Target, a DUF5076 domain-containing protein from Brevundimonas: MDAAALEQRSLPVPEGLDAPEEQVIELARVWWNGTGPIMNLRPALAEPGNMGVVLAEMAWLYSHAYAEHHGLDRAVAFKAICDSWDKSHAQVAQAAEAETAK

Starting nanobody binder, numbered sequentially along the chain: QVQLQESGGGLVQAGGSLRLSCAASGNIDAVLIMGWYRQAPGKEREFVASIALFGLTNYADSVKGRFTISRDNAKNTVYLQMNSLKPEDTAVYYCAVHVYYFDDRGRVERYWGQGTQVTVSS

Computed backbone of the complex, before any changes:
Amino acid sequence: MDAAALEQRSLPVPEGLDAPEEQVIELARVWWNGTGPIMNLRPALAEPGNMGVVLAEMAWLYSHAYAEHHGLDRAVAFKAICDSWDKSHAQVAQAAEAETAK
Amino acid sequence: QVQLQESGGGLVQAGGSLRLSCAASGNIDAVLIMGWYRQAPGKEREFVASIALFGLTNYADSVKGRFTISRDNAKNTVYLQMNSLKPEDTAVYYCAVHVYYFDDRGRVERYWGQGTQVTVSS
């Protein structure tokens, strides 16, 4: 599949990204290939903590999207997202500690 | 249909302070970016400050250290605390927001207020 065909499967650019002084830039493009996420990332924000806030906003917005499109309770969806986040980060932390403990 | 109600403008002496407010109401799913812009007579509209849903902020260099943006998400209201005002800050101040709708495509629309006059006398 060429790039033009993939672009037709992509989400549209949000409206209202038009103020030149605001320096609009795409931070991430994330795709699902049936098995897992495949992504390009651009760490354009100077402070990693600000990227953490972006990710938290994304999680919050996804909880509402699941309520709207899947009929889930929003708070239940949000908890599921946050629990999986915490579990995944705990697994990464355990692997890093095991590596340095050798 | 989103309505933006601005308030808090007026006349103040240089060195003084004003606090602008803008409340968003109507058909709103989530208000992402809330911000302030200004336009002085004979000049182009310029960015002043903006704040994201979870509090990331951006300020124009000309107002850093003097203006503070904040928001109350329960009321969908953005505030601009303007301190140490200068005659150069005289302008019509416009509230602007980006609203995210949780439809199939996750569309975003931008809305503008009608503006409030701030006049700083020397």
């Amino acid at each position: 599949m060429d790039a033009a065909a993939l672009e037709q499967r992509s989400l549209p650019v949000p409206e209202g990204l038009d103020a030149p002084e605001e320096q609009v830039i795409e931070l991430a493009r994330v795709w699902w290939n049936g098995t897992g996420p495949i992504m390009n990332l651009r760490p354009a924000l100077a402070e990693p903590g600000n990227m953490g806030v972006v990710l938290a906003e994304m999680a919050w917005l996804y909880s509402h999207a699941y309520a709207e499109h899947h009929g889930l309770d929003r708070a239940v969806a949000f908890k599921a997202i946050c629990d999986s986040w915490d579990k995944s980060h705990a697994q990464v932390a355990q692997a890093a500690e095991a590596e340095t403990a050798k | 249909q989103v309505q933006l109600q601005e308030s808090g403008g007026g006349l103040v002496q240089a060195g003084g302070s004003l606090r602008l407010s803008c409340a968003a109401s109507g058909n709103i799913d989530a208000v992402l970016i809330m911000g302030w812009y200004r336009q002085a007579p004979g000049k182009e509209r310029e960015f002043v400050a903006s704040i994201a849903l979870f509090g990331l902020t951006n300020y124009a260099d000309s107002v850093k250290g003097r203006f503070t943006i904040s928001r109350d998400n329960a009321k969908n209201t953005v505030y601009l605390q303007m301190n140490s005002l200068k005659p150069e800050d005289t302008a019509v101040y416009y509230c602007a927001v980006h609203v995210y709708y949780f439809d199939d495509r996750g569309r975003v629309e931008r809305y503008w207020g009608q503006g409030t006059q701030v006049t700083v006398s020397s």

All structures and binding outcomes here are computed predictions, not measurements.

## Mutant 1

In the starting binder, Ala52 grazes target Glu57, Phe54 rests against target Ala56, Glu57 and Trp60, and Arg110 forms salt bridges with target Asp18 and Glu22. Are Ala52Gly, Phe54Leu and Arg110Asp together expected to increase affinity?

Prediction: No, a large decrease is expected, and the starting design remains the current lead. No reliable bound structure emerges. Charge reversal beside acidic residues may contribute.

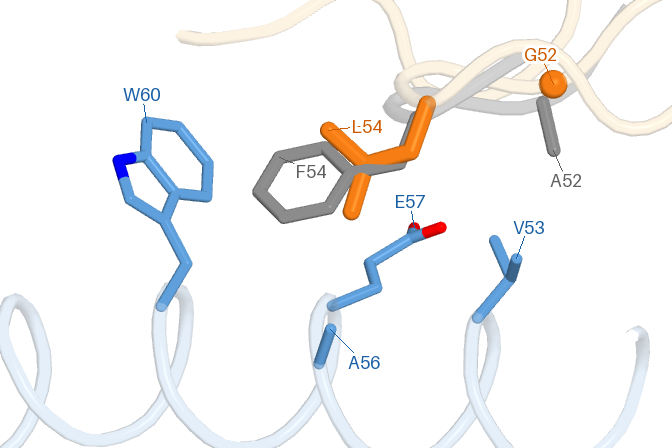
Phe54Leu and Ala52Gly (old side chains gray, new orange) near target Val53, Ala56, Glu57 and Trp60 (blue). Dashes in these pictures mark polar contacts in a single prediction; the text counts only contacts that most of the models share.

## Mutant 2

Binder Tyr100 brushes target Leu61, while Phe102 lies against target Leu61, His64 and Glu68. What do Tyr100Ser and Phe102Arg, plus Arg110Gly at the salt-bridging position, do to the strength of the complex?

Prediction: They weaken it greatly. The binder cannot be placed confidently, possibly because aromatic packing and salt bridges are removed together.

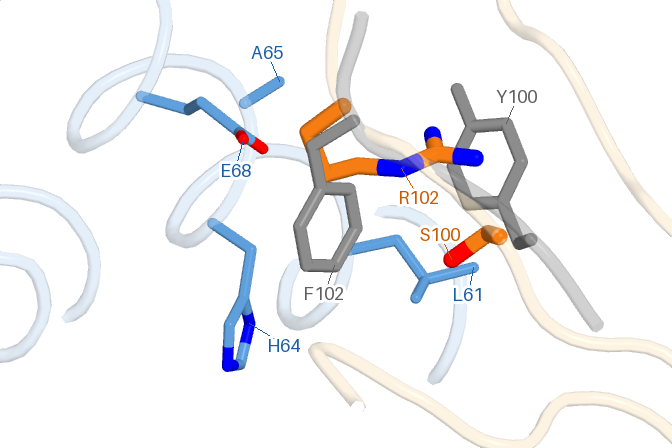
Phe102Arg and Tyr100Ser near target Leu61, His64, Ala65 and Glu68.

## Mutant 3

Binder Asp103 makes a backbone hydrogen bond to target His69, which binder Asp104 only skims. What is the binding consequence of Asp103Leu and Asp104Thr, combined with Phe54Trp beside target Trp60?

Prediction: Greatly reduced binding. The modelled arrangement is too uncertain to show why.

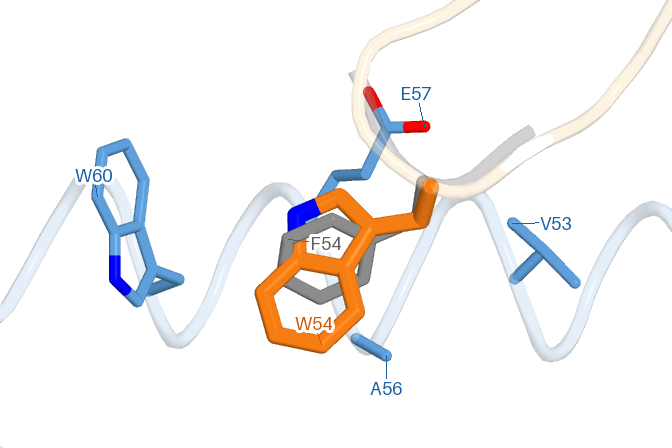
Phe54Trp near target Val53, Ala56, Glu57 and Trp60.

## Mutant 4

Binder Tyr100, in CDR3, scarcely reaches target Leu61. Is complex formation favoured or disfavoured by Tyr100Gln?

Prediction: Neither, and the edit is not kept. Gln100 makes no lasting contact, while binder Phe102 gains packing against target Ala65. The tyrosine ring seems to contribute little.

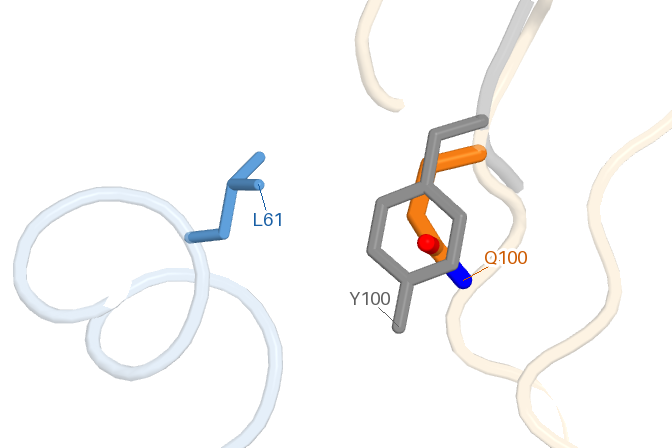
Tyr100Gln near target Leu61.

## Mutant 5

Binder Leu53, in CDR2, leans against target Glu57. Does the Leu53Asp mutant hold onto the target as well as before?

Prediction: No, it holds on far less well. No dependable pose is found. Aspartate probably sacrifices packing and brings a repelling charge next to the glutamate.

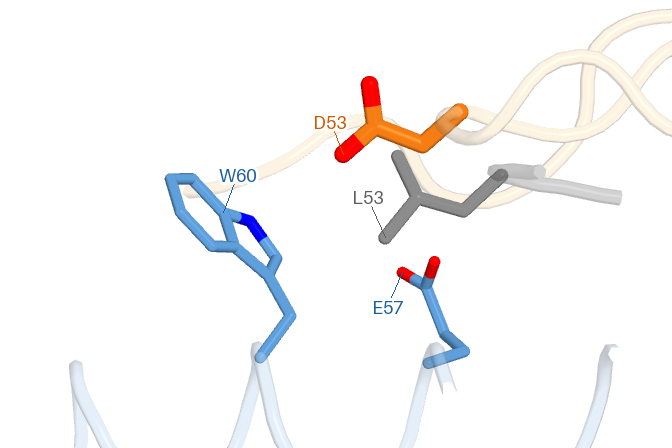
Leu53Asp near target Glu57 and Trp60.

## Mutant 6

Binder Phe102 touches target Leu61, His64 and Glu68, and its backbone hydrogen-bonds to target His69. Is Phe102Asn expected to increase affinity?

Prediction: No, a decrease is expected. Asn102 loses Leu61 but keeps the other contacts, suggesting that a small polar side chain cannot replace the ring's hydrophobic surface.

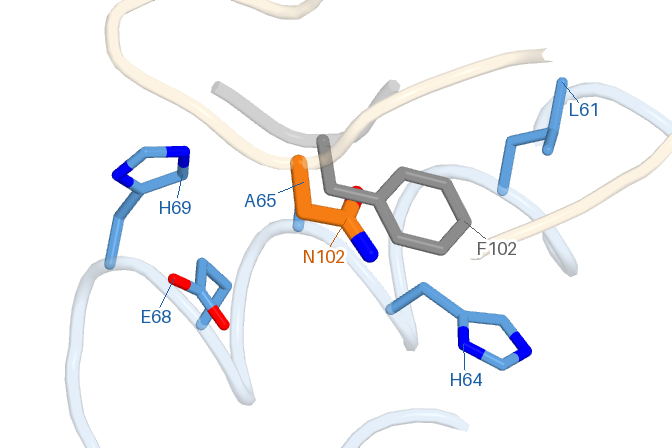
Phe102Asn near target Leu61, His64, Ala65, Glu68 and His69.

## Mutant 7

The current lead still has Tyr100, in marginal contact with target Leu61. What does Tyr100Met do to the strength of the complex?

Prediction: It strengthens it, and this mutant becomes the current lead. Binder Met100 and Leu53 now both pack against target Leu61. Binder Phe102 reaches target Ala65, and binder Val108 gains a backbone-to-backbone hydrogen bond with target Glu15. Flexible, nonpolar methionine probably fits the leucine better than rigid tyrosine or polar glutamine.

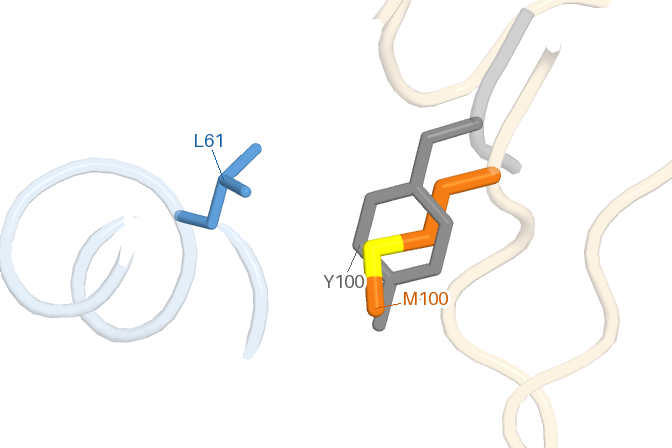
Tyr100Met near target Leu61.

## Mutant 8

In the current lead, Phe54 covers target Ala56, Glu57 and Trp60, His98 grazes target Glu15 and Gly16, and Arg110 rests on that glycine. What is the binding consequence of Phe54Leu, His98Asn and Arg110Asp?

Prediction: Greatly reduced binding. Leu54 misses target Trp60, and Asp110 sits near the like charge of target Glu15. These costs plausibly outweigh a hydrogen bond from Asn98 to the Glu15 backbone and new packing against target Leu17.

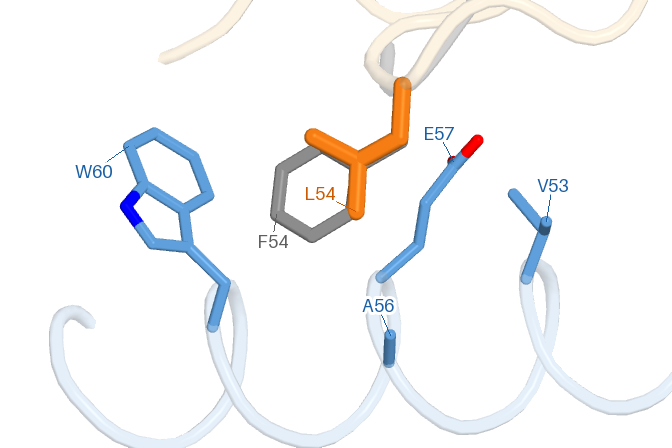
Phe54Leu near target Val53, Ala56, Glu57 and Trp60.

## Mutant 9

Binder Leu56 contacts target Asn50 and Val53, Met100 meets target Leu61, and Asp104 skims target His69. Is complex formation favoured or disfavoured by Leu56Ile, Met100Trp and Asp104Tyr?

Prediction: Disfavoured. Ile56 and Trp100 keep the same partners and Tyr104 settles against His69, so the contacts do not explain the decline.

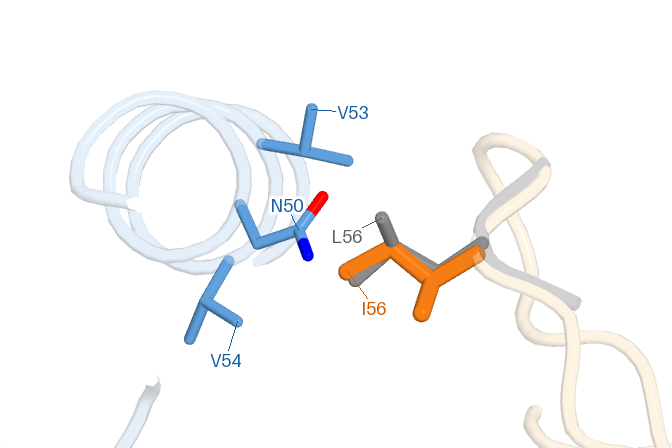
Leu56Ile near target Asn50, Val53 and Val54.

## Mutant 10

Binder Leu53 touches target Glu57 and Leu61, Asn58 has no stable partner, and Phe102 lies along target His64, Ala65 and Glu68. With Leu53Trp, Asn58Met and Phe102Trp, does the binder hold on as well as before?

Prediction: No, far less well. Trp53 trades target Leu61 for Trp60, Met58 stays unengaged, and Trp102 adds packing against target Leu61 and His69. Binder Phe54 and Val108 lose their backbone hydrogen bonds to the target, so the added bulk may displace the loops.

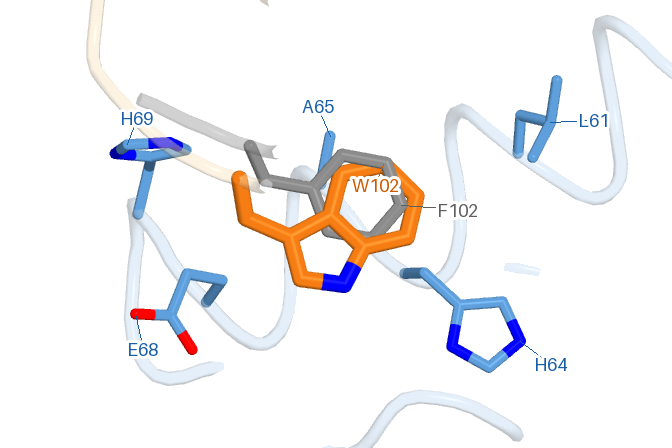
Phe102Trp near target Leu61, His64, Ala65, Glu68 and His69.

## Mutant 11

Binder Leu53 sits against target Glu57 and Leu61, Asn58 lacks a steady contact, and Arg110 meets target Gly16. Are Leu53Phe, Asn58Gln and Arg110Ser expected to increase affinity?

Prediction: No, a large decrease is expected. Without a trustworthy pose, crowding at binder position 53 and the lost positive charge are only possible causes.

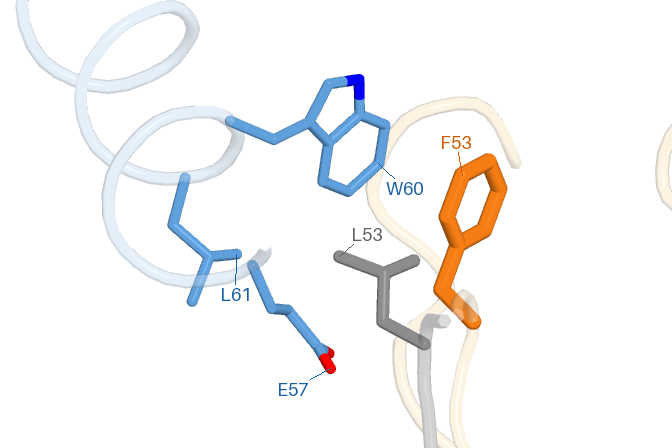
Leu53Phe near target Glu57, Trp60 and Leu61.

## Mutant 12

Binder Ala52 brushes target Glu57, Phe54 covers target Ala56, Glu57 and Trp60, and Arg105 grazes target Leu11 and Pro12. What do Ala52Ser, Phe54Val and Arg105Gly do to the strength of the complex?

Prediction: They weaken it greatly. The binder's placement is uncertain. Valine may be too short to replace the ring, and glycine may loosen CDR3.

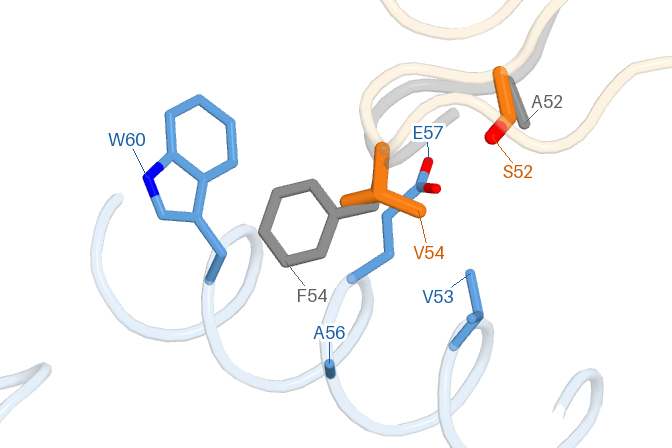
Phe54Val and Ala52Ser near target Val53, Ala56, Glu57 and Trp60.

## Mutant 13

Binder Val108 rests on target Pro14 and shares a backbone hydrogen bond with target Glu15. What is the binding consequence of Val108Arg?

Prediction: Reduced binding. Arg108 still touches Pro14, but the hydrogen bond disappears. Beta-branched valine may be better at holding the backbone in position.

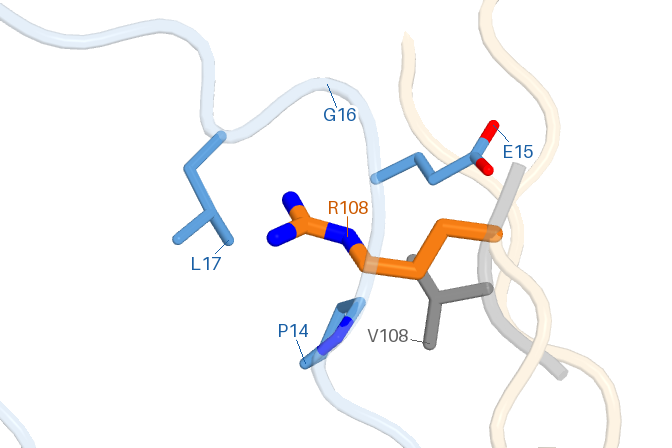
Val108Arg near target Pro14, Glu15, Gly16 and Leu17.

## Mutant 14

Binder Phe54 lies against target Ala56, Glu57 and Trp60, while His98 only skims target Glu15 and Gly16, and Asp103 grazes target His69. Is complex formation favoured or disfavoured by Phe54Glu, His98Asn and Asp103Ser?

Prediction: Strongly disfavoured. No convincing complex emerges. Replacing a ring with a negative charge beside target Glu57 is a plausible contributor.

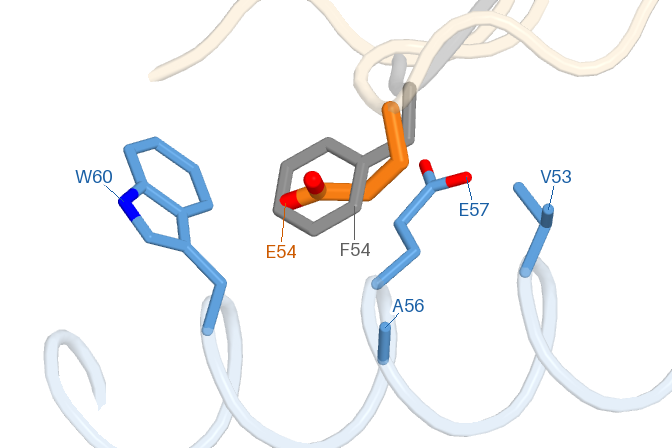
Phe54Glu near target Val53, Ala56, Glu57 and Trp60.

## Mutant 15

Binder Leu53 spans target Glu57 and Leu61. Does the Leu53Val mutant hold on as well as the current lead?

Prediction: No, it holds on far less well. Val53 touches target Glu57 and Trp60 but misses Leu61. Binder Arg110 gains contact with target Asp18, yet binder Val108 loses target Pro14 and Glu15, suggesting that the shorter side chain shifts how the binder sits.

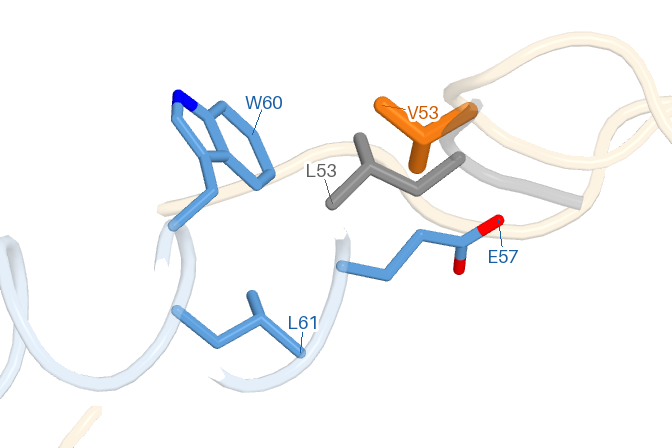
Leu53Val near target Glu57, Trp60 and Leu61.

## Mutant 16

Binder Ala52 scarcely reaches target Glu57, Arg105 brushes target Leu11 and Pro12, and Arg110 rests on target Gly16. Are Ala52Ser, Arg105Lys and Arg110Lys expected to increase affinity?

Prediction: Yes, an increase is expected, and this mutant becomes the current lead. Ser52 hydrogen-bonds to target Glu57, while Lys105 remains peripheral. Lys110 keeps the Gly16 contact and adds a salt bridge with target Asp18 and a backbone hydrogen bond to target Glu15. The new polar contacts probably help, though no single edit can be credited.

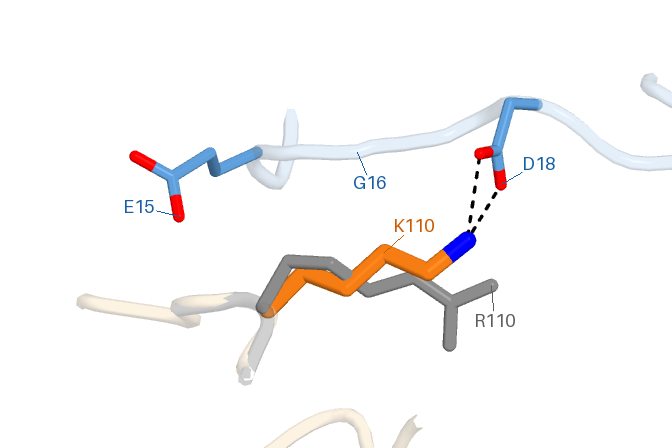
Arg110Lys near target Glu15, Gly16 and Asp18.

## What the predictions favour

The best design carries Ala52Ser, Tyr100Met, Arg105Lys and Arg110Lys: QVQLQESGGGLVQAGGSLRLSCAASGNIDAVLIMGWYRQAPGKEREFVASISLFGLTNYADSVKGRFTISRDNAKNTVYLQMNSLKPEDTAVYYCAVHVMYFDDKGRVEKYWGQGTQVTVSS

It is predicted to bind far better than the start, with moderate confidence in its modelled interface.

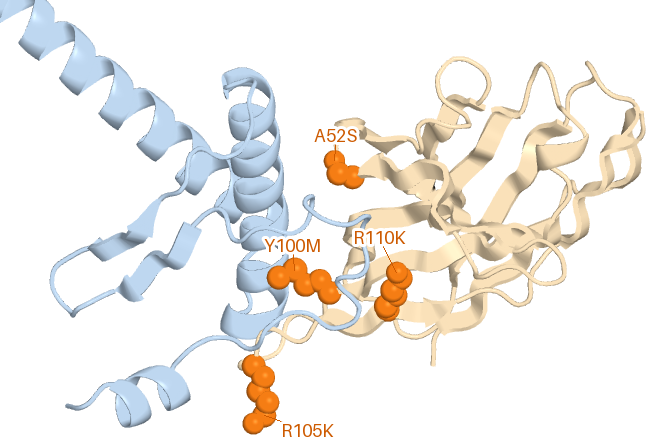
The final complex, with the target pale blue, the binder pale orange and the changed side chains as orange spheres.

Against the target's helical surface, the predictions favour hydrophobic binder side chains of the proper size: leucine at 53 and methionine at 100 around target Leu61, phenylalanine at 54 against target Trp60, and phenylalanine at 102 along target His64, Ala65 and Glu68. Single edits support the choices at 53, 100 and 102, whereas the case for Phe54 rests on combined edits.

Along the target's loop from Pro14 to Asp18, they favour valine at binder position 108, with its backbone hydrogen bond. A positive charge at 110, particularly lysine, also appears useful, as may a small hydrogen-bond donor at 52 facing target Glu57, although neither is tested alone.

The predictions argue against acidic residues at binder positions 53, 54 and 110, which face acidic target residues, and against shortening Leu53 or putting a small polar residue at 102. Extra bulk is no dependable gain either: every combination that introduces tryptophan is predicted to bind less well.